# Fitting a helical minibinder to a PIN-family toxin

Where exposed hydrophobic side chains sit among charged ones, a binder must cover the oily surface without stranding a charge away from water or a partner. This site poses that problem on a putative PIN-family toxin from a toxin-antitoxin system of Candidatus Daviesbacteria.

Target sequence: MTKICLDSNIIISALLFDGKPEEILFMASGGDIETIISPSIIEEIKRNLINKFHRSDYETKKLISSVASISKIVIPKTKVKRVRYLPDNKILEAALEGKVDYIITGDKKHLLPVKEFRGIPIVTASQFIVILRSSDFSAKMPS

Starting binder, 63 residues in two helices: VISFIKNFIKKMLAFFNITVLKRIRRGGNSKKDLKKILKKFLKKFKKNFKKFLKKLFKKLKKK

The predicted pose of the binder on its target:
Amino acid sequence: MTKICLDSNIIISALLFDGKPEEILFMASGGDIETIISPSIIEEIKRNLINKFHRSDYETKKLISSVASISKIVIPKTKVKRVRYLPDNKILEAALEGKVDYIITGDKKHLLPVKEFRGIPIVTASQFIVILRSSDFSAKMPS
Amino acid sequence: VISFIKNFIKKMLAFFNITVLKRIRRGGNSKKDLKKILKKFLKKFKKNFKKFLKKLFKKLKKK
């Protein structure tokens, strides 16, 4: 089963909007893929939902509970200092601990330019969906 | 076997909750809108549950 790590912004997009991030989270809920998160990723999502997206504490708790139920939580043992933007290093830490097959991000400034971290491809949500549809992950996966 | 099924249902319901919260946030809460969301979810759930059961029984046969 394919394991992935979603950056915090991809998860927030899945929680708040329609689109490819939402489709990826749906595949995780159905057991087609496994999403890996960490306490650091959860905290970043909480802060952004409240501070950037002005969600109530109630809605934030429900959204966090939902994504946590869908995902596997890991506690990274190794610190990563690969990029200048510290929250992005937390994504890499979770990806390494979870031994993921892909890192999914829209970060054109810090993560996407890395292209690959420790053998793990860094791709967009669109690229990941193309990869899944071209592999034997299901020829007729509904969206 | 029961624990795997419960976990699948929990995850699918968590996703449905996210979908409902999106609809509520968009200011719509009509009975017609909720019926559309439920029908769409049940169609997806049925397809994914069948796929999940196939994978589960394949995994159990490898014992």
């Amino acid at each position: 089963m394919t394991k992935i790590c979603l950056d915090s912004n991809i998860i927030i997009s899945a929680l708040l909007f329609d689109g490819k991030p939402e489709e990826i989270l749906f595949m995780a809920s159905g057991g087609d893929i496994e999403t890996i998160i960490s306490p650091s990723i959860i905290e970043e999502i909480k802060r952004n939902l409240i501070n950037k997206f002005h969600r109530s504490d109630y809605e934030t708790k429900k959204l966090i509970s939902s994504v946590a139920s869908i995902s596997k939580i890991v506690i990274p043992k190794t610190k990563v200092k690969r990029v200048r933007y510290l929250p992005d290093n937390k994504i890499l830490e979770a990806a390494l601990e979870g031994k993921v097959d892909y890192i999914i991000t829209g970060d054109k400034k810090h993560l996407l330019p890395v292209k690959e971290f420790r053998g793990i491809p860094i791709v967009t949500a669109s690229q990941f969906i193309v990869i899944l549809r071209s592999s034997d992950f299901s020829a007729k996966m509904p969206s | 076997v029961i624990s795997f099924i419960k976990n699948f249902i929990k995850k699918m319901l968590a996703f449905f909750n996210i979908t409902v919260l999106k609809r509520i946030r968009r200011g719509g809460n009509s009975k017609k809108d909720l019926k559309k969301i439920l029908k769409k979810f049940l169609k997806k759930f049925k397809k994914n549950f069948k796929k999940f059961l196939k994978k589960l029984f394949k995994k159990l046969k490898k014992k």

None of these binders has been made or assayed, so every structure and outcome is a prediction. Each round mutates the reference, the best design so far, and its mutations carry forward only if they improve on it.

## F8L, N48R, K51R

Problem: Do these mutations leave predicted binding intact?

Solution: No, they impair it. Binder Leu8 and Arg51 keep their predecessors' partners, while Arg48 moves from target Phe26 to Gly30 and Asp32. Elsewhere, a hydrogen bond to target Ser66 and a salt bridge to Glu59 disappear, perhaps outweighing the new charge pair.

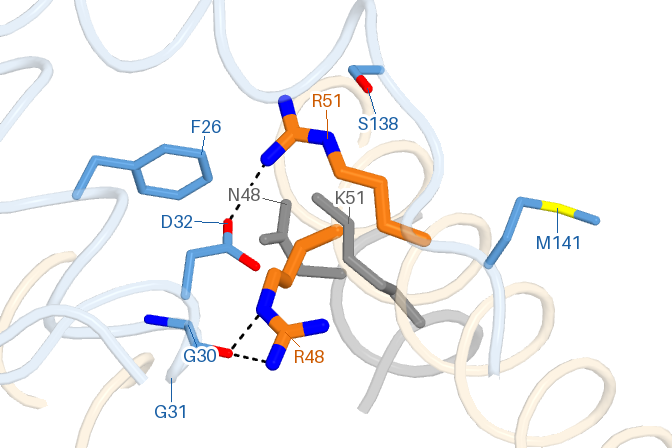
N48R and K51R near target Phe26 and Asp32, with old side chains gray, new ones orange and target residues blue. Only one of the repeated predictions is pictured each time, with dashes for its possible hydrogen bonds; the text follows the consensus of the predictions, so the two can differ.

## S3K, M12S, N17E, K55R

Problem: Does this set tend to improve or spoil predicted binding?

Solution: It seems to do neither. Binder Glu17 adds a salt bridge to target Lys62 and Arg55 keeps the one to Asp32, but the small Ser12 loses methionine's contact with target Phe26. Gain and loss may cancel.

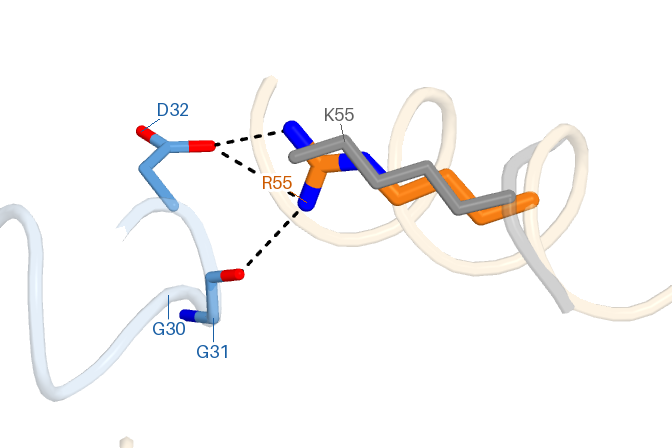
K55R near target Gly30, Gly31 and Asp32.

## K10R, F15M, R26K

Problem: In the model, do these mutations tighten or loosen the complex?

Solution: They loosen it. Binder Arg10 gains hydrogen bonds to target Ser69, but Lys26 drops the salt bridge to target Asp18. Binder Met15 still meets target Leu25 and Phe26, though a flexible chain may cover them less well than a ring.

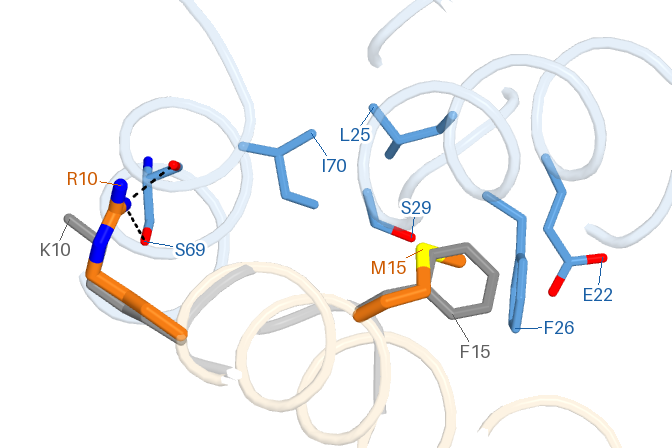
F15M and K10R near target Leu25, Phe26 and Ser69.

## M12S, N17Q, K44N

Problem: Would this variant hurt the binder's predicted grip?

Solution: No, it would improve it, and it becomes the reference. Binder Gln17, one carbon longer than asparagine, still hydrogen-bonds to target Ser66 and also reaches the backbone of Lys62. Binder Asn44 rests against target Phe26 and Pro142, while Ser12 only grazes the target. The added reach may help, but no mutation is tested alone.

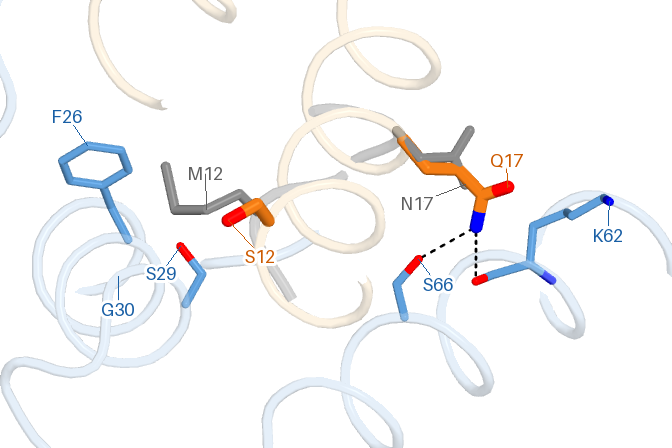
N17Q and M12S near target Ser29, Lys62 and Ser66.

## Q17L, F57Y, L60M

Problem: Is predicted binding still intact after these mutations?

Solution: Yes, essentially untouched. Binder Leu17 stays against target Lys62 but cannot make glutamine's hydrogen bonds, which suggests that they are dispensable. Binder positions 57 and 60 have no lasting target contact.

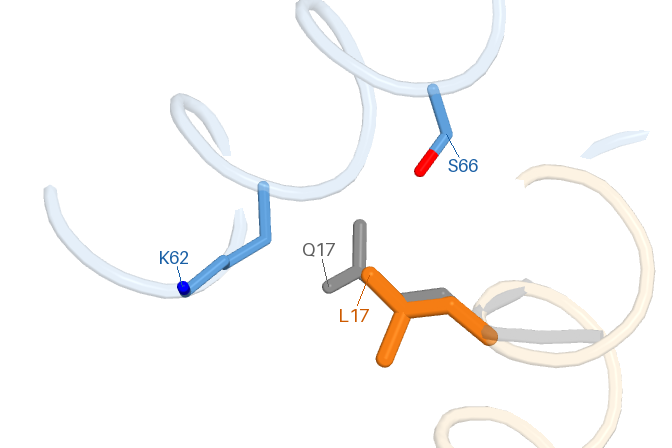
Q17L near target Lys62 and Ser66.

## K11Q, Q17E, K40R, K55E

Problem: Are these mutations expected to improve or spoil binding?

Solution: They spoil it badly, and the model finds no reliable placement for the binder. In the reference, binder Lys11 lies against target Ser29 and Ile70, and binder Lys55 pairs with target Asp32. Glutamate at 55 plausibly turns that attraction into repulsion.

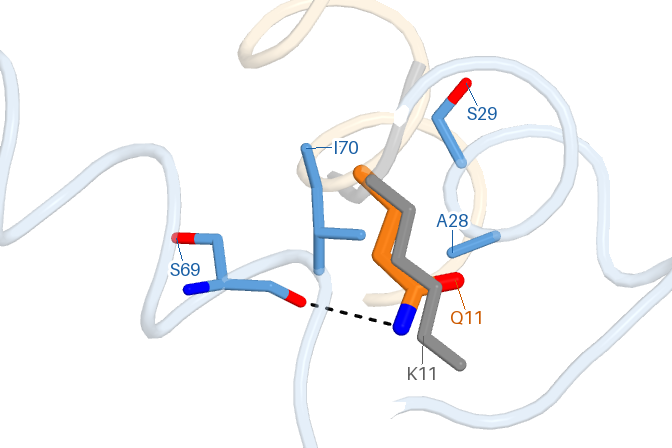
K11Q near target Ser29 and Ile70.

## F15V, R25L, K40H, N44S

Problem: Does this set tighten or loosen the modelled complex?

Solution: It loosens it greatly, leaving the bound arrangement uncertain. Valine is probably too short to replace binder Phe15 across target Leu25, Phe26 and Ile70. Leucine cannot reproduce binder Arg25's salt bridge to target Glu59.

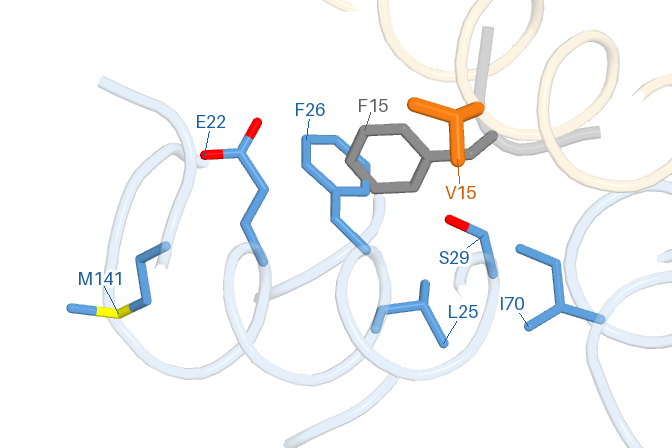
F15V near target Leu25, Phe26 and Ile70.

## Q17R, R26H, K40A, N48K

Problem: Would these mutations hurt the computed grip?

Solution: Yes, they would weaken it sharply. Binder Arg17 keeps a bond to target Ser66 but leaves Lys62, possibly repelled by its like charge. Binder His26 loses the salt bridge to target Asp18, and binder Arg23 takes it over without rescuing the design.

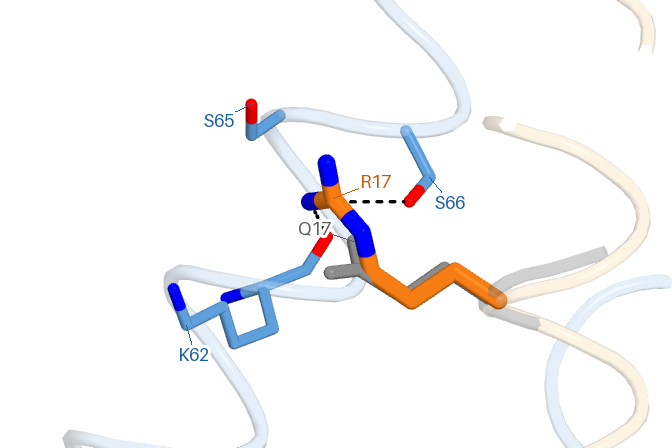
Q17R near target Lys62, Ser65 and Ser66.

## K11L, R25I, K55E

Problem: Does this trio leave predicted binding intact?

Solution: No, it impairs it severely, and no dependable complex emerges. Binder Arg25 and Lys55 pair with target Glu59 and Asp32 in the reference, so removing both positive charges may release both ends of the interface.

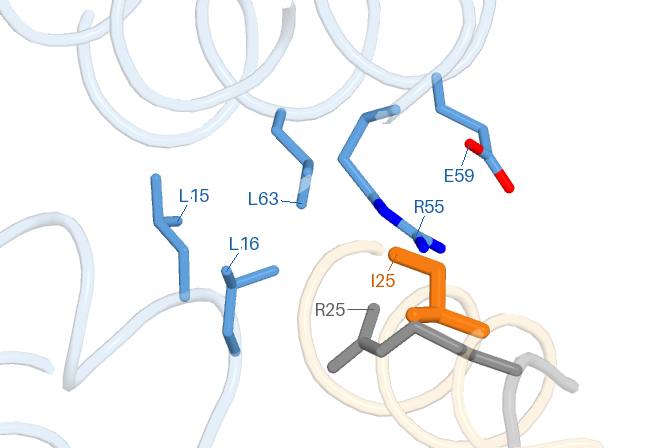
R25I near target Leu16, Arg55 and Glu59.

## K10N, K22R, R26H, N44W

Problem: Does this combination tend to improve or spoil modelled binding?

Solution: It spoils it heavily, with no trustworthy structure to inspect. In the reference, binder Lys22 bonds to the target backbone at Ala14 and Phe17, and binder Arg26 pairs with target Asp18. Disturbing these neighboring anchors together is one possible cause.

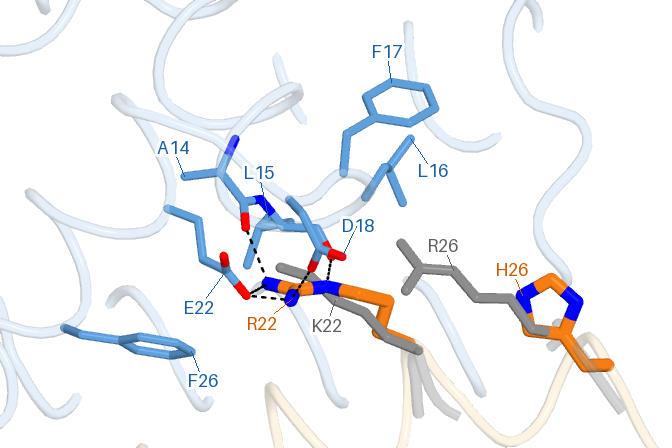
K22R and R26H near target Phe17, Asp18 and Glu22.

## K35E, K55R, K59A

Problem: In the model, is the complex tighter or looser with these mutations?

Solution: It is tighter, and this becomes the reference. Binder Arg55 keeps the salt bridge to target Asp32 and adds a hydrogen bond to the Gly31 backbone, as arginine's broad tip allows. However, K55R also appears in an earlier neutral round, without that bond. Binder Glu35 and Ala59 have no steady target partners but may ease repulsion along a lysine-rich helix.

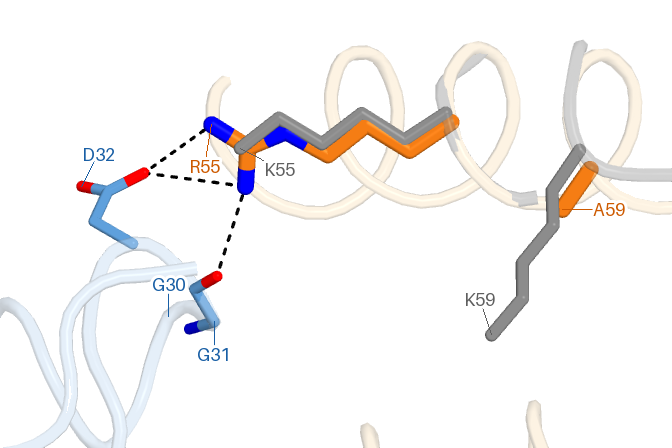
K55R and K59A with target Gly31 and Asp32.

## K10R, F15Y, R25Y

Problem: Would this variant hurt the predicted hold on the target?

Solution: Yes, it would weaken it. Binder Tyr15 gains a hydrogen bond to target Glu22 but leaves Ile70. Binder Tyr25 leans on target Arg55, giving up the Glu59 salt bridge and the Leu16 backbone bond. These losses probably outweigh the gains.

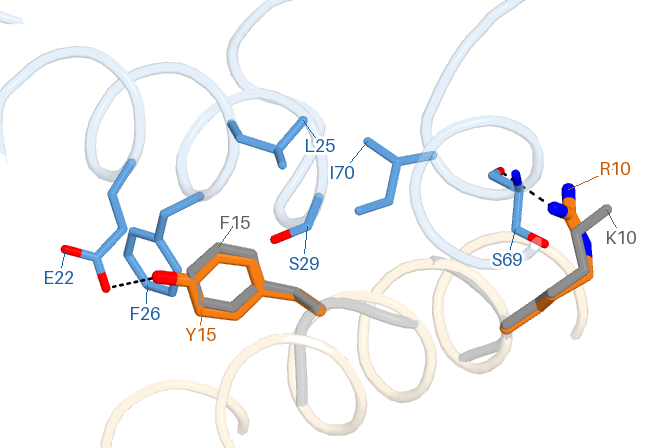
F15Y and K10R near target Glu22, Ser69 and Ile70.

## K11N, R25K, N48Q

Problem: Does computed binding remain intact with these mutations?

Solution: No, it is greatly impaired, although binder Asn11 and Gln48 add hydrogen bonds. Binder Lys25 still pairs with target Glu59 but loses Leu16, so charge alone may not replace arginine. The bond to target Gly31 also disappears.

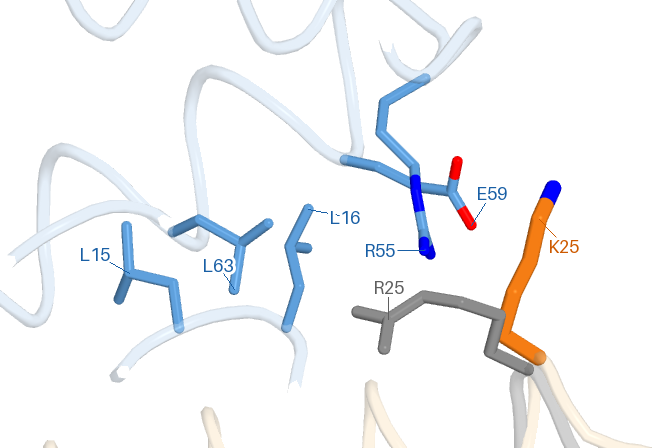
R25K near target Leu16, Arg55 and Glu59.

## A14G, N44D, K51R

Problem: Is this set predicted to improve or spoil binding?

Solution: It spoils it markedly. Binder Asp44 and Arg51 keep the old contacts, but Gly14 lacks the methyl group that nestles against target Ser66 and Ile70. Glycine may also destabilize the helix, and the bond to target Gly31 is again lost.

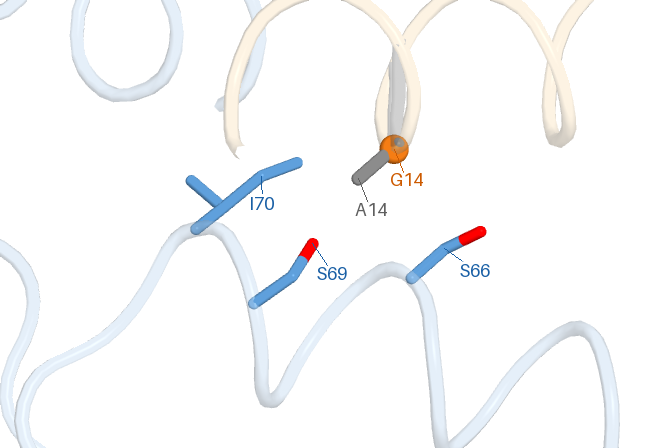
A14G near target Ser66, Ser69 and Ile70.

## S12L, F15I, R26K, N48D

Problem: Do these mutations tighten or loosen the computed complex?

Solution: They loosen it drastically, and the binder's position is unresolved. Branched isoleucine may fit poorly where binder Phe15 spreads over target Leu25 and Phe26. Binder Lys26 may also miss target Asp18, as it does earlier.

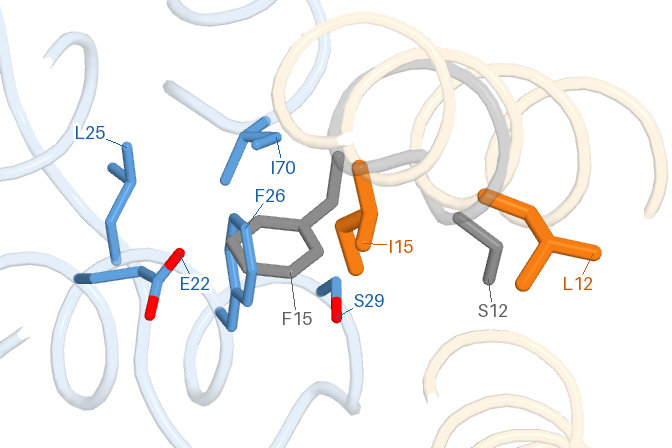
F15I and S12L near target Leu25, Phe26 and Ser29.

## F15K, Q17L, N44W

Problem: Would this trio hurt the modelled grip?

Solution: Yes, it would weaken it greatly. Binder Lys15 retains only target Phe26 among the ring's partners, and binder Trp44 shifts to target Ser29 and Gly30. Since Q17L is tolerated earlier, a charge on the hydrophobic patch is a likelier cause, though tryptophan may contribute.

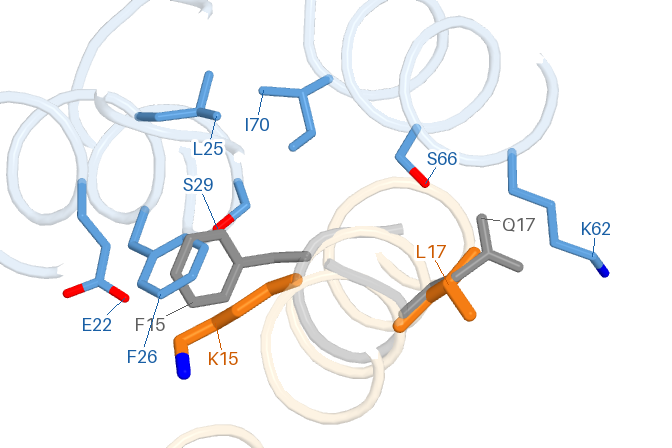
F15K and Q17L near target Phe26, Lys62 and Ile70.

## K10L, K11R, K22R

Problem: Do these replacements leave predicted binding intact?

Solution: No, they impair it. Binder Arg22 gains a salt bridge to target Asp18 but loses Leu15 and the Phe17 backbone bond, suggesting that lysine fits better. Binder Leu10 lets go of target Ser69, while binder Arg11 keeps the old contacts.

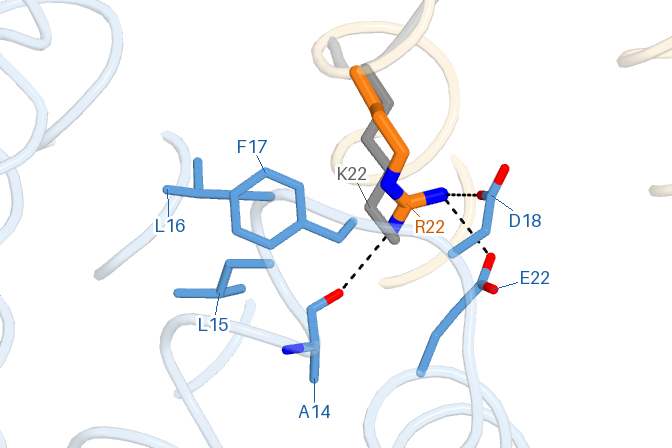
K22R near target Leu15, Phe17 and Asp18.

## R25Y, R26V, N44F, K54R

Problem: Does this set tend to improve or spoil computed binding?

Solution: It spoils it severely, and the model settles on no credible complex. Neutral residues at binder positions 25 and 26 cannot form the salt bridges to target Glu59 and Asp18, a likely reason.

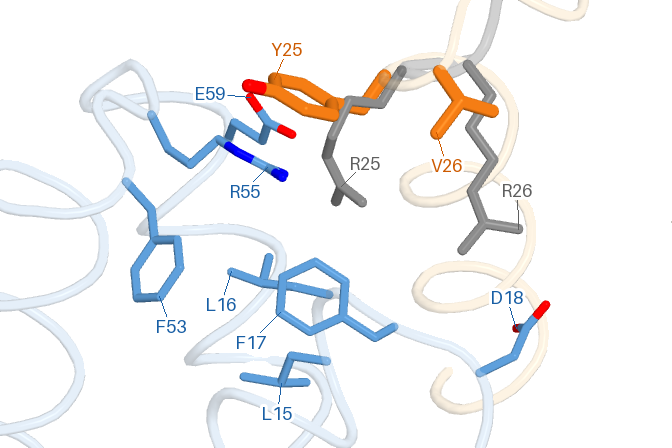
R25Y and R26V near target Asp18, Arg55 and Glu59.

## V20I, G28Q, K62A, K63Q

Problem: In the model, does this combination tighten or loosen the complex?

Solution: It tightens it and becomes the reference. None of these binder positions steadily touches the target before or after, so contacts do not explain the gain. A firmer fold or less crowded positive charge might.

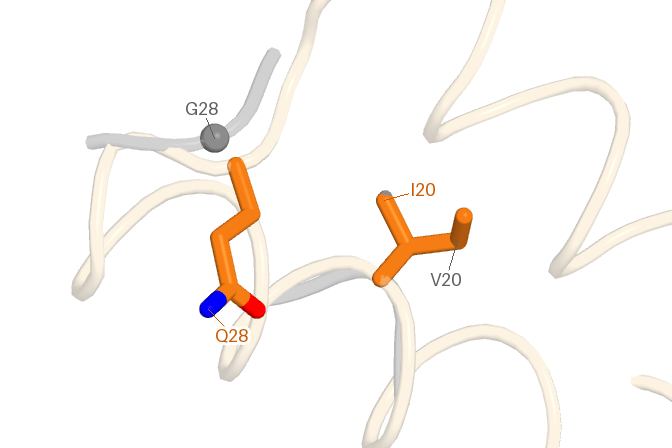
V20I and G28Q, with no target residue close enough to draw.

## The resulting design

The best design combines M12S, N17Q, V20I, G28Q, K35E, K44N, K55R, K59A, K62A and K63Q, and is predicted to bind far better than the start.

Final sequence: VISFIKNFIKKSLAFFQITILKRIRRGQNSKKDLEKILKKFLKNFKKNFKKFLKRLFKALKAQ

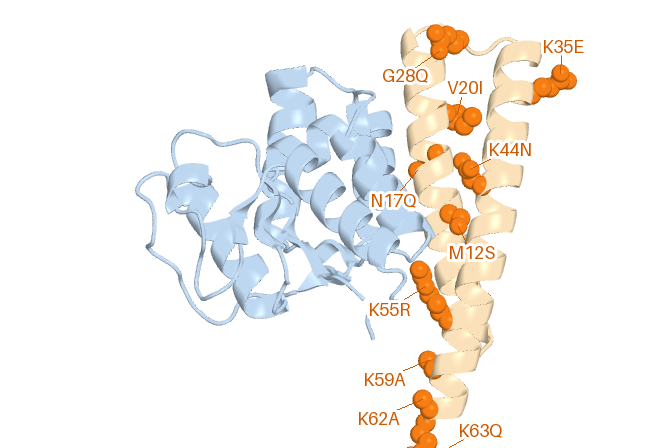
The whole final complex, with the target pale blue, the binder pale orange and side chains that differ from the start as orange spheres.

## What this target wants

Because mutations come in groups, these preferences are inferences. At the center, the predictions favor binder Phe15 over target Leu25, Phe26 and Ile70, supported by binder Lys11 and Ala14. Binder Ile18 and Leu21 add hydrophobic contact but are never varied. Binder position 17 suits glutamine and tolerates leucine.

Around this center, the predictions favor positive side chains of particular shapes. Binder Lys22, Arg25 and Arg55 pair with target Glu22, Glu59 and Asp32 respectively, and each also bonds to the target backbone. Binder Arg26 and Lys51 add salt bridges to target Asp18 and Asp32.

On the binder, the predictions argue against replacing Phe15, placing glycine at 14 or glutamate at 55, and altering 22, 25 or 26, even by swapping lysine and arginine. Lysines away from the interface appear to be safer places for change.